Mutating a nanobody against a polymorphic toxin type 50 domain

A tyrosine set in a β-strand, among acidic and basic side chains, was the most distinctive residue of the site studied here. The site spanned helix, loop and strand segments of a polymorphic toxin type 50 domain-containing protein from Bacillota, and the binder was a 119-residue nanobody. All structures were modeled, and every effect on binding is a prediction drawn from them, not a measurement.

Target sequence: MLTGDADKLLDEFAATGTKVSEYKERVDFGQCIGKFYNIKTGLYEETTMGMITYGKNGAHIIPSNPNVY

Starting nanobody: QVKLQESGGGLVQPGGSLRLSCASSVPLFSIKTYGWYRQAPGKQRELVAGINNYGRENYADSVKGRFTISRDDAKNTVFLQMNSLTTEDTAVYYCNAKDVSDGRLLEYWGQGTQVTVSS

In silico complex, binder last:
């Protein structure tokens, strides 16, 4: 669940991460951007990590598990 | 399309410094980010430092305070100043450029330059 201004985050952080595929990169935003569901604890937890997914209708940010991958 | 050429690698003693350069075939401002990655034998390639076209810098935790990325737009060149080097910094260092075009993440790599920290 993203809690920041997505457009501002995209302006600053797009193309700064590790490419995962032609349409995806993993980015450490260096600030809390929202919460992810941790399946090991069963809780929503804060994260600075997110996946940016690119498409024809723009880009999306999904907060992600900082300890996976 | 984008060609990247690294230089400045070599052999250096622990505690020493090196400055890497990456010449870009296009103006730096036309690309979203430039960065440095490294790959030691038997390890995955990892991000070392990046700089975007707004001038925002990011660093891996292992190099914070020791390495500095910078850019000279007039020379189309990105630099990595490496200080307080240790043997753990031994790797091939790669220049990287990333851009977003038509909903796609584009990525370009240089050929790499070897950095060896050894007494």
């Amino acid at each position: 669940m993203l809690t920041g201004d997505a457009d501002k985050l995209l302006d600053e952080f797009a193309a700064t991460g590790t490419k995962v595929s032609e349409y995806k990169e993993r980015v450490d935003f260096g600030q809390c951007i929202g919460k992810f569901y941790n399946i090991k604890t069963g809780l929503y937890e804060e994260t600075t990590m997110g996946m940016i997914t690119y498409g024809k209708n723009g880009a999306h940010i999904i907060p992600s598990n900082p300890n996976v991958y | 399309q984008v060609k990247l050429q690294e230089s400045g690698g070599g052999l250096v003693q622990p505690g020493g410094s090196l400055r890497l350069s990456c010449a870009s075939s296009v103006p730096l401002f036309s690309i979203k980010t430039y960065g440095w990655y490294r790959q030691a034998p038997g390890k995955q390639r990892e991000l070392v430092a990046g700089i975007n076209n707004y001038g925002r810098e990011n660093y891996a935790d292992s190099v914070k305070g020791r390495f500095t990325i910078s850019r000279d737009d007039a020379k189309n060149t990105v630099f990595l100043q490496m200080n307080s080097l240790t043997t753990e910094d031994t790797a091939v260092y790669y220049c990287n450029a990333k851009d977003v075009s038509d909903g796609r993440l584009l990525e370009y790599w240089g050929q790499g330059t070897q950095v060896t920290v050894s007494s």

Numbering is sequential along each chain, not by an antibody scheme. Mutations were always in the nanobody, and each round was compared with the running best, which changed only when a variant ranked better. The starting design had no reliable placement on the target, so its residues had no assignable contacts.

Round 1 changed Asn52 to His in CDR2, and Lys98 to Glu and Arg104 to Lys in CDR3. The variant ranked worse. It also lacked a reliable placement, leaving no contacts to explain the result.

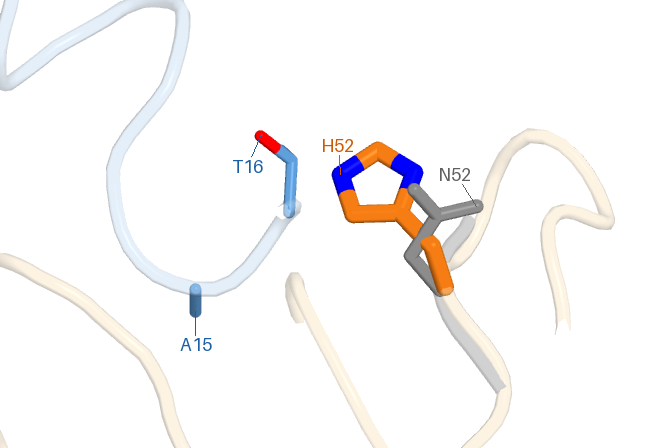
Asn52 to His near target Ala15 and Thr16, with the old binder laid onto the new pose, the old side chain gray, the new one orange and target residues blue. These views use one predicted model apiece and draw its polar contacts as dashes; only those that persist from model to model count as bonds in the text.

Round 2 combined Lys32 to Thr in CDR1 with Gly103 to Ala and Arg104 to Ile in CDR3, removing two positive charges. The predicted effect was negative, and the binding mode remained unresolved.

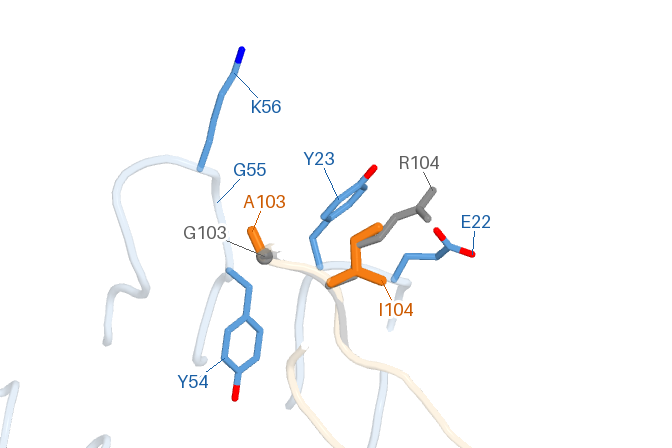
Gly103 to Ala and Arg104 to Ile near target Glu22, Tyr23 and Tyr54.

Round 3 made Asn52 to Arg and CDR3 Leu105 to Met. This design was expected to be a weaker binder, again with no trustworthy interface to show why.

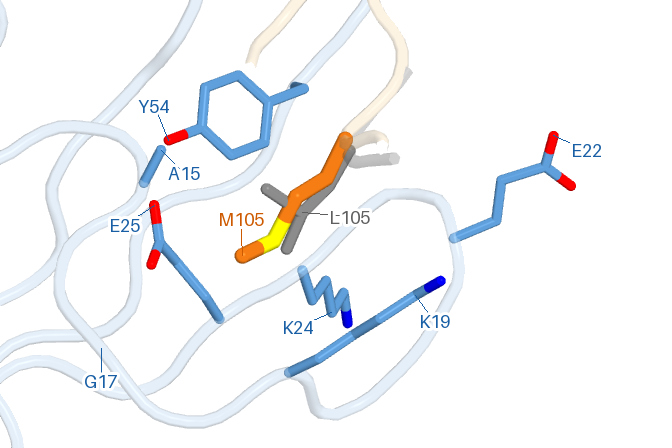
Leu105 to Met near target Ala15, Lys19, Glu22 and Tyr54.

In round 4, Lys32 to Asp and Thr33 to Gln in CDR1 accompanied Gly103 to Trp. The variant ranked worse, and neither the reversed charge nor the added bulk settled it on the target.

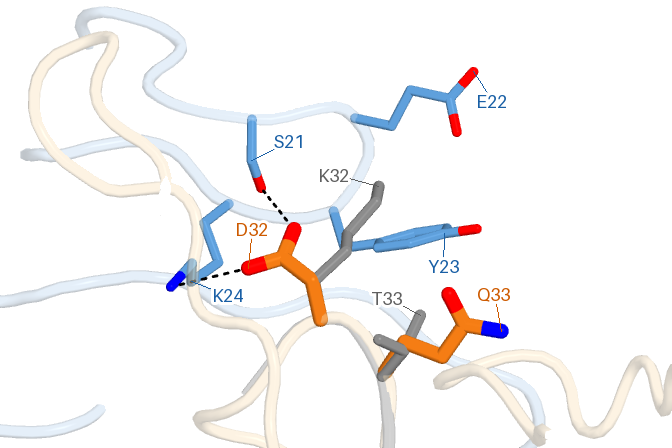
Lys32 to Asp and Thr33 to Gln near target Ser21 to Lys24, with the old binder laid onto the new pose.

Round 5 introduced Lys32 to Ile, Asn52 to Asp, CDR2 Tyr54 to Arg and Leu105 to Lys. It was predicted to bind more weakly, and its position stayed uncertain.

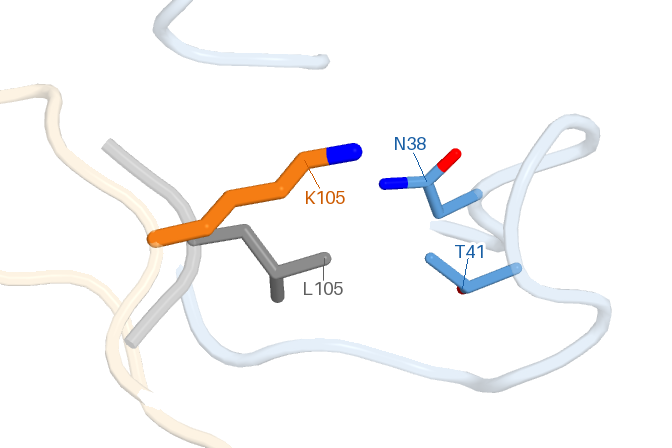
Leu105 to Lys near target Asn38 and Thr41, with the old binder laid onto the new pose.

Round 6 tested Arg56 to Asn alone, in CDR2. The predicted effect was negative. The arginine therefore seemed useful, although no dependable contacts showed how.

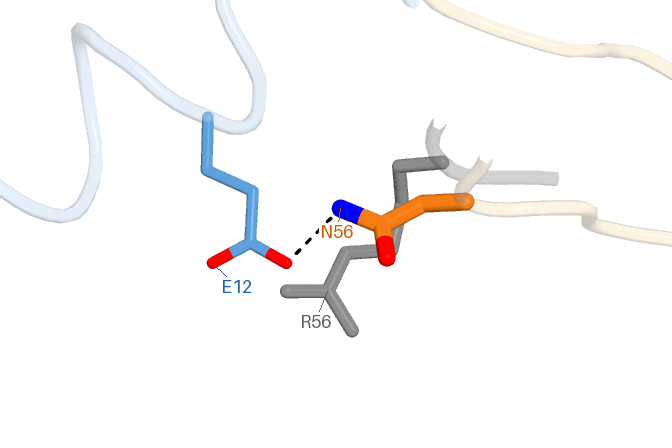
Arg56 to Asn near target Glu12.

Round 7, still from the starting design, made Thr33 to Phe in CDR1, with Lys98 to Arg and Glu107 to Asp in CDR3. It ranked better and became the running best. A defined interface appeared, with Phe33 resting on target Ala15 and Thr16. Arg98 lay against target Ala15 and hydrogen-bonded to the Gly17 backbone, while Asp107 formed a salt bridge with target Lys19. The small residues of this target loop probably left room for large side chains to reach its main chain, but no single mutation could be credited.

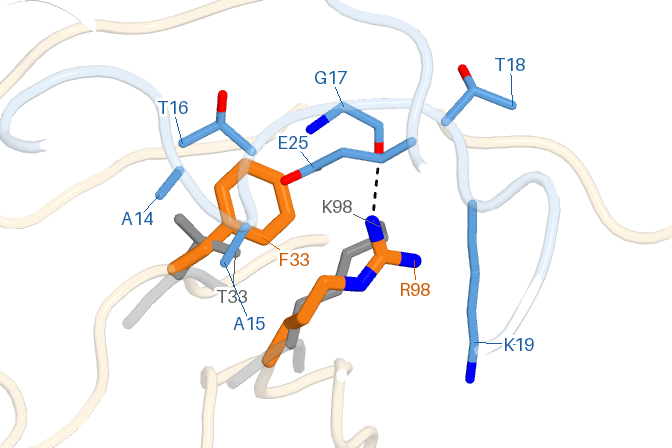
Lys98 to Arg and Thr33 to Phe near target Ala15, Thr16, Gly17 and Lys19.

Round 8 made Arg98 to Lys, Gly103 to Glu and Leu105 to Val. Arg98 had held the target loop, and Gly103 had grazed target Tyr23, Tyr54 and Gly55. Leu105 had nestled among target Ala15, Lys19, Glu25 and Tyr54, its backbone bonded to that of Glu22. The variant ranked far worse and lost its defined placement. Valine's shorter reach or the loss of arginine's guanidinium group may have contributed.

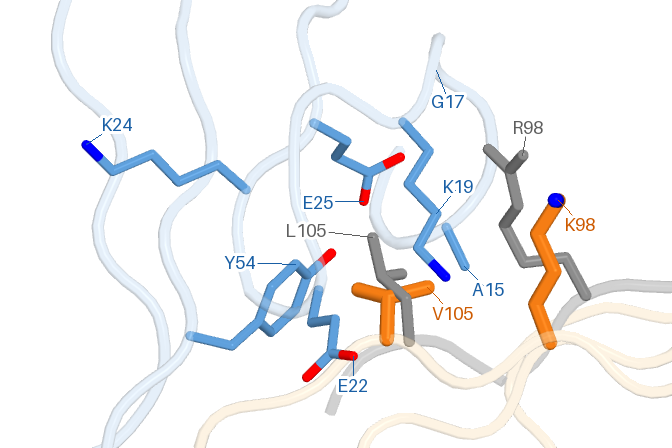
Leu105 to Val and Arg98 to Lys near target Ala15, Gly17, Lys19 and Glu22.

Round 9 combined Lys32 to Arg, Asn52 to Thr, Asn58 to Lys and Arg98 to Asn. On the target, Lys32 and Arg98 had touched Ala15, Asn52 had bonded to the Glu12 backbone, and Asn58 in CDR2 had brushed Thr16. The predicted effect was about neutral, so the running best stayed. Arg32, Lys58 and Asn98 hydrogen-bonded to the target backbone at Asp11, Thr16 and Ala15, respectively, while Thr52 only skimmed Thr16. These bonds may have offset those lost at target Glu12 and Gly17.

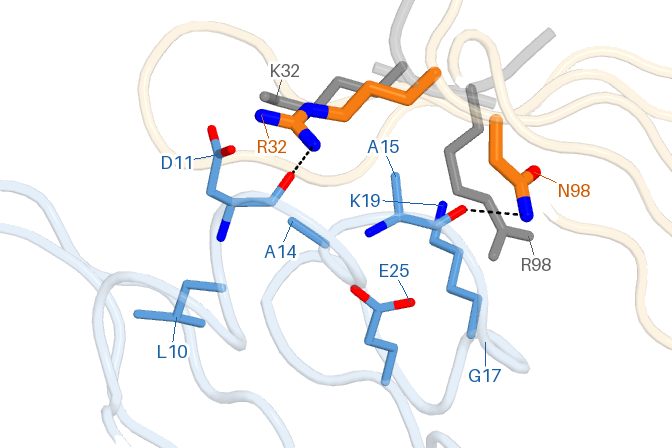
Lys32 to Arg and Arg98 to Asn near target Asp11, Ala14, Ala15 and Gly17.

Round 10 made Arg56 to His, Arg98 to Glu and Gly103 to Ile. Arg56 had leaned on target Phe13, and the other two had met the target at Ala15 and Gly17 and around Tyr23. Weaker binding was predicted, with no reliable placement. A glutamate side chain cannot normally donate a hydrogen bond to a backbone carbonyl, which may have mattered at position 98.

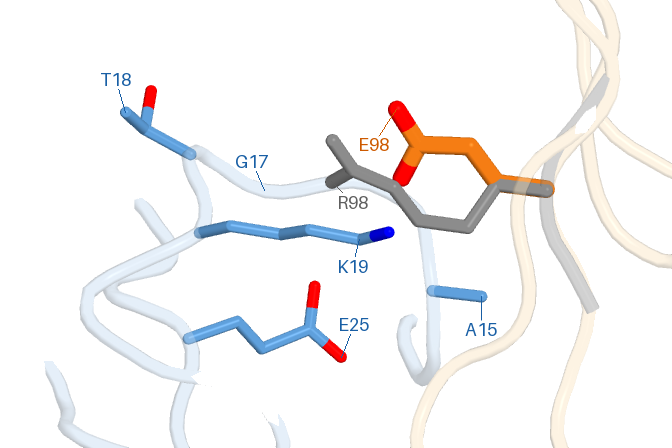
Arg98 to Glu near target Ala15, Gly17, Lys19 and Glu25.

Round 11 introduced Asn52 to Lys, Tyr54 to His, Arg98 to Phe and Arg104 to Asn. Asn52 and Arg98 had bonded to the target backbone, and nanobody Tyr54 had covered target Asp11 and Glu12. Arg104 had paired with target Glu22 and lain against Tyr23. The variant was expected to be a much weaker binder. No clear interface survived, plausibly because contacts on both sides of the site were altered together.

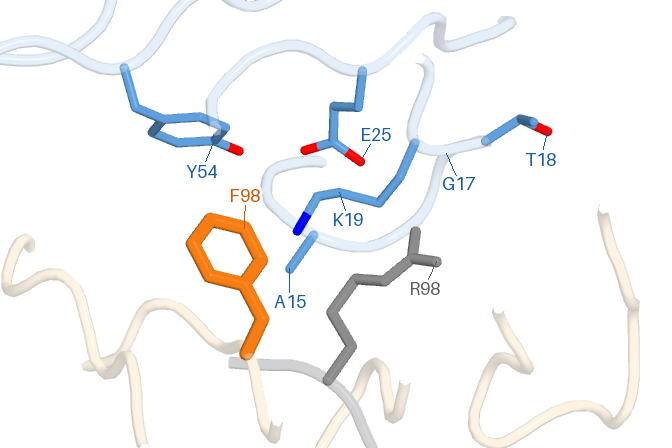
Arg98 to Phe near target Ala15, Gly17, Lys19 and Tyr54.

Round 12 paired Lys32 to Arg with Ser101 to Glu in CDR3. Lys32 had touched target Ala15, and Ser101 had no persistent partner. The design was predicted to bind more tightly, and both mutations were kept. Arg32 spread across target Ala14 and Ala15, whereas Glu101 made no lasting contact. The broader arginine was the likelier cause, though it was not tested alone.

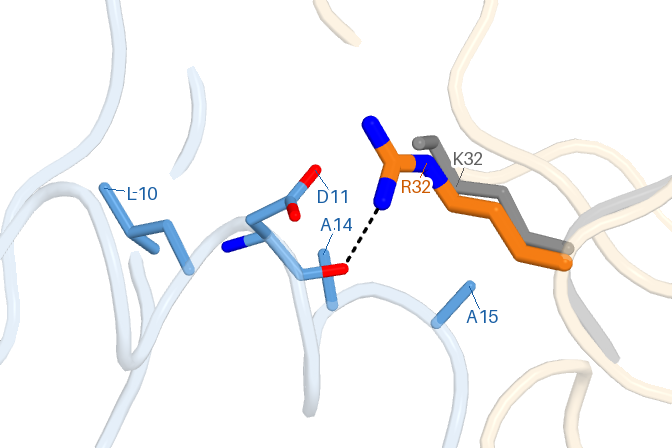
Lys32 to Arg near target Leu10, Asp11, Ala14 and Ala15.

Round 13 changed Asn58 to Thr, at the fringe of target Thr16, and Leu105 to Arg, among target Ala15, Lys19, Glu25 and Tyr54. It ranked worse. Thr58 lost contact, while Arg105 gained a salt bridge with target Glu25 and backbone bonds at Gly17 and Lys19. It also brought positive charge close to target Lys19, and that repulsion, or the cost of burying a charge, may have outweighed the gains.

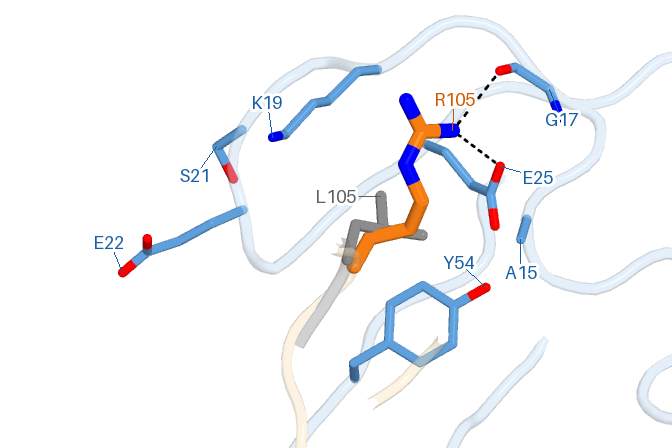
Leu105 to Arg near target Gly17, Lys19, Glu22 and Glu25.

Round 14 made Arg32 to Met, Arg98 to Ile and Leu105 to Lys, replacing residues that all touched target Ala15. The predicted effect was strongly negative, and the binding mode became uncertain. Isoleucine could not supply the side-chain bond to target Gly17, and Lys105 may have been repelled by target Lys19.

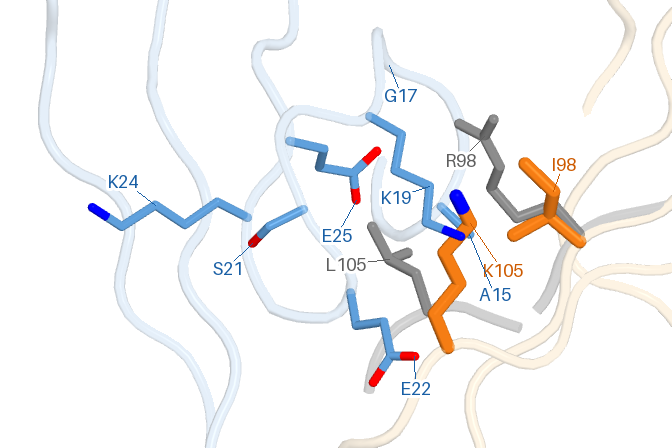
Leu105 to Lys and Arg98 to Ile near target Ala15, Gly17 and Lys19, with the variant laid onto the earlier design's pose.

Round 15 combined Arg32 to Asn, Tyr54 to Arg and Arg104 to Ala. Arg32 had covered target Ala14 and Ala15, and Arg104 target Glu22 and Tyr23. Nanobody Tyr54 had hydrogen-bonded to target Asp11 and rested on Glu12. Much weaker binding was predicted, with no settled placement. Lost packing was a likely cause, which an arginine near the acidic helix did not make up for.

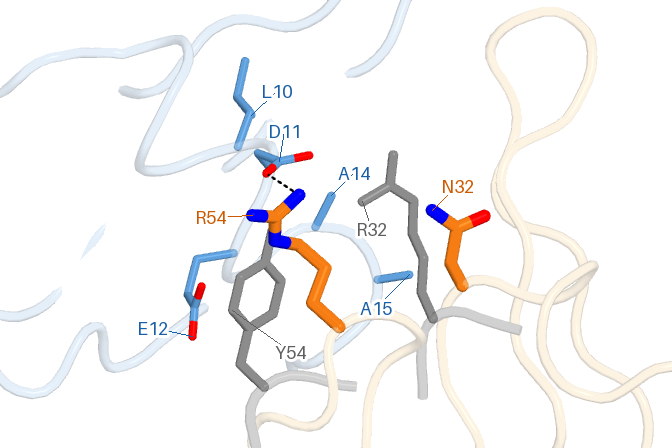
Arg32 to Asn and Tyr54 to Arg near target Asp11, Glu12, Ala14 and Ala15.

Round 16 tested Val100 to Gln alone, at a CDR3 residue that sat against target Tyr54. The variant ranked far worse and could not be placed reliably. The aromatic ring apparently favored a compact, nonpolar partner over a longer, polar one.

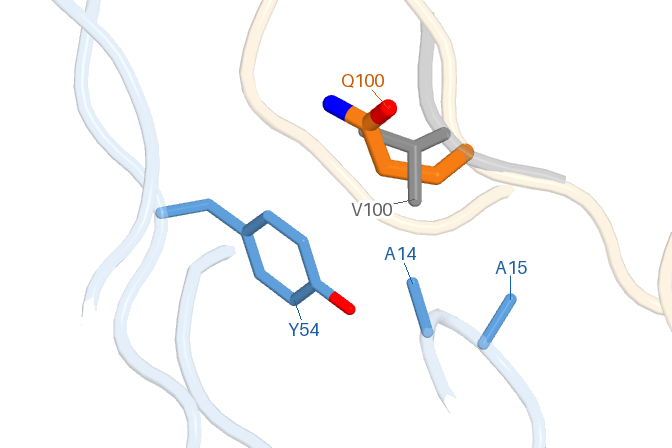
Val100 to Gln near target Ala14, Ala15 and Tyr54.

Round 17 tested Asn58 to Lys alone, where the asparagine had only just reached target Thr16. The design was expected to be a stronger binder and became the running best. Lys58 hydrogen-bonded to the Thr16 backbone, probably because it had the reach that asparagine and threonine lacked.

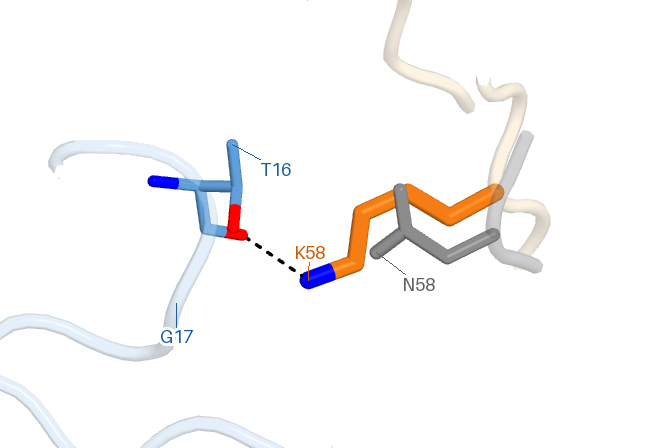
Asn58 to Lys near target Thr16 and Gly17.

Round 18 made Phe29 to Ser in CDR1, with Asn52 to Tyr, Asn53 to Ser and Glu57 to Thr in CDR2. Only Asn52 had steadily engaged the target, at the Glu12 backbone and Thr16. The variant was predicted to bind far more weakly, and its interface was unresolved. Tyrosine may have crowded position 52, or Phe29 may have supported the shape of CDR1.

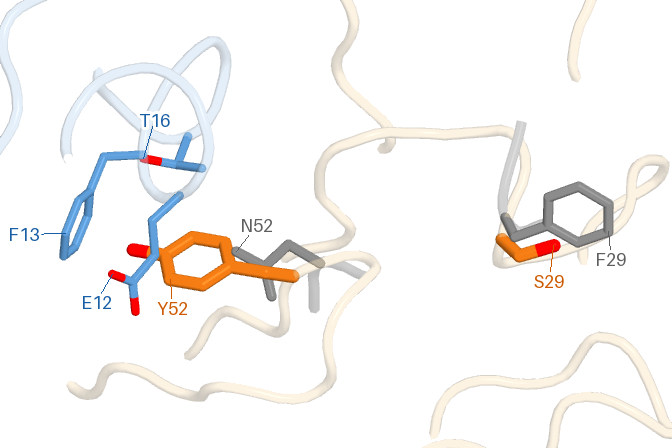
Asn52 to Tyr and Phe29 to Ser near target Glu12, Phe13 and Thr16.

Round 19 made Asn52 to Thr, Asn53 to Lys, Glu57 to Thr and CDR3 Leu106 to Val. Again only Asn52 had lasting contacts, with target Glu12 and Thr16. The predicted effect was positive, and all four mutations were kept. Thr52 sat against target Thr16 without the bond to Glu12, Lys53 grazed target Asp11, and the other two had no steady partners. The contacts did not clearly explain the gain, though a more positive CDR2 may have suited the acidic helix.

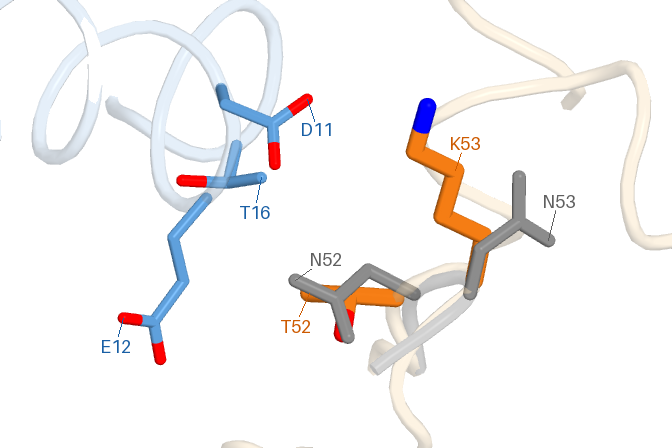
Asn52 to Thr and Asn53 to Lys near target Asp11, Glu12 and Thr16.

That design was the best overall, carrying the mutations of rounds 7, 12, 17 and 19. It ranked far better than the start, and its interface was modeled with moderate confidence.

Final nanobody: QVKLQESGGGLVQPGGSLRLSCASSVPLFSIRFYGWYRQAPGKQRELVAGITKYGRTKYADSVKGRFTISRDDAKNTVFLQMNSLTTEDTAVYYCNARDVEDGRLVDYWGQGTQVTVSS

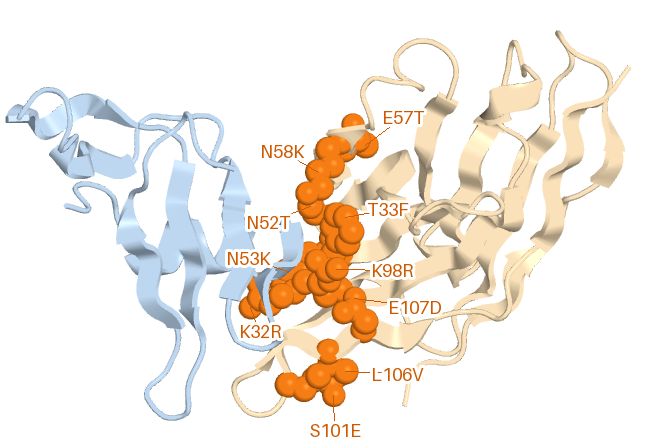
The final complex, with the target pale blue, the nanobody pale orange and side chains that differ from the start as orange spheres.

The predictions favored a binder that wrapped the target loop from Ala14 to Gly17 and bonded to the exposed backbone there and on the adjoining helix. Long, basic side chains served this purpose, with Arg32 reaching target Leu10 and Asp11, Lys58 reaching Thr16 and Arg98 reaching Gly17. Aromatic Phe33 and small Thr52 enclosed target Thr16. Along the acidic helix, nanobody Tyr54 hydrogen-bonded to Asp11 and Arg56 paired with Glu12. In CDR3, the favored arrangement placed nonpolar Val100 and Leu105 against target Tyr54, Arg104 over target Glu22 and Tyr23, and acidic Asp107 opposite target Lys19.

The predictions disfavored glutamine at nanobody position 100, positive charge at 105, acidic or hydrophobic residues at 98, large side chains at 52, and replacement of Tyr54, Arg56, Gly103 or Arg104. Only the preferences at 56, 58 and 100 rested on single mutations, and the rest were inferred from combinations.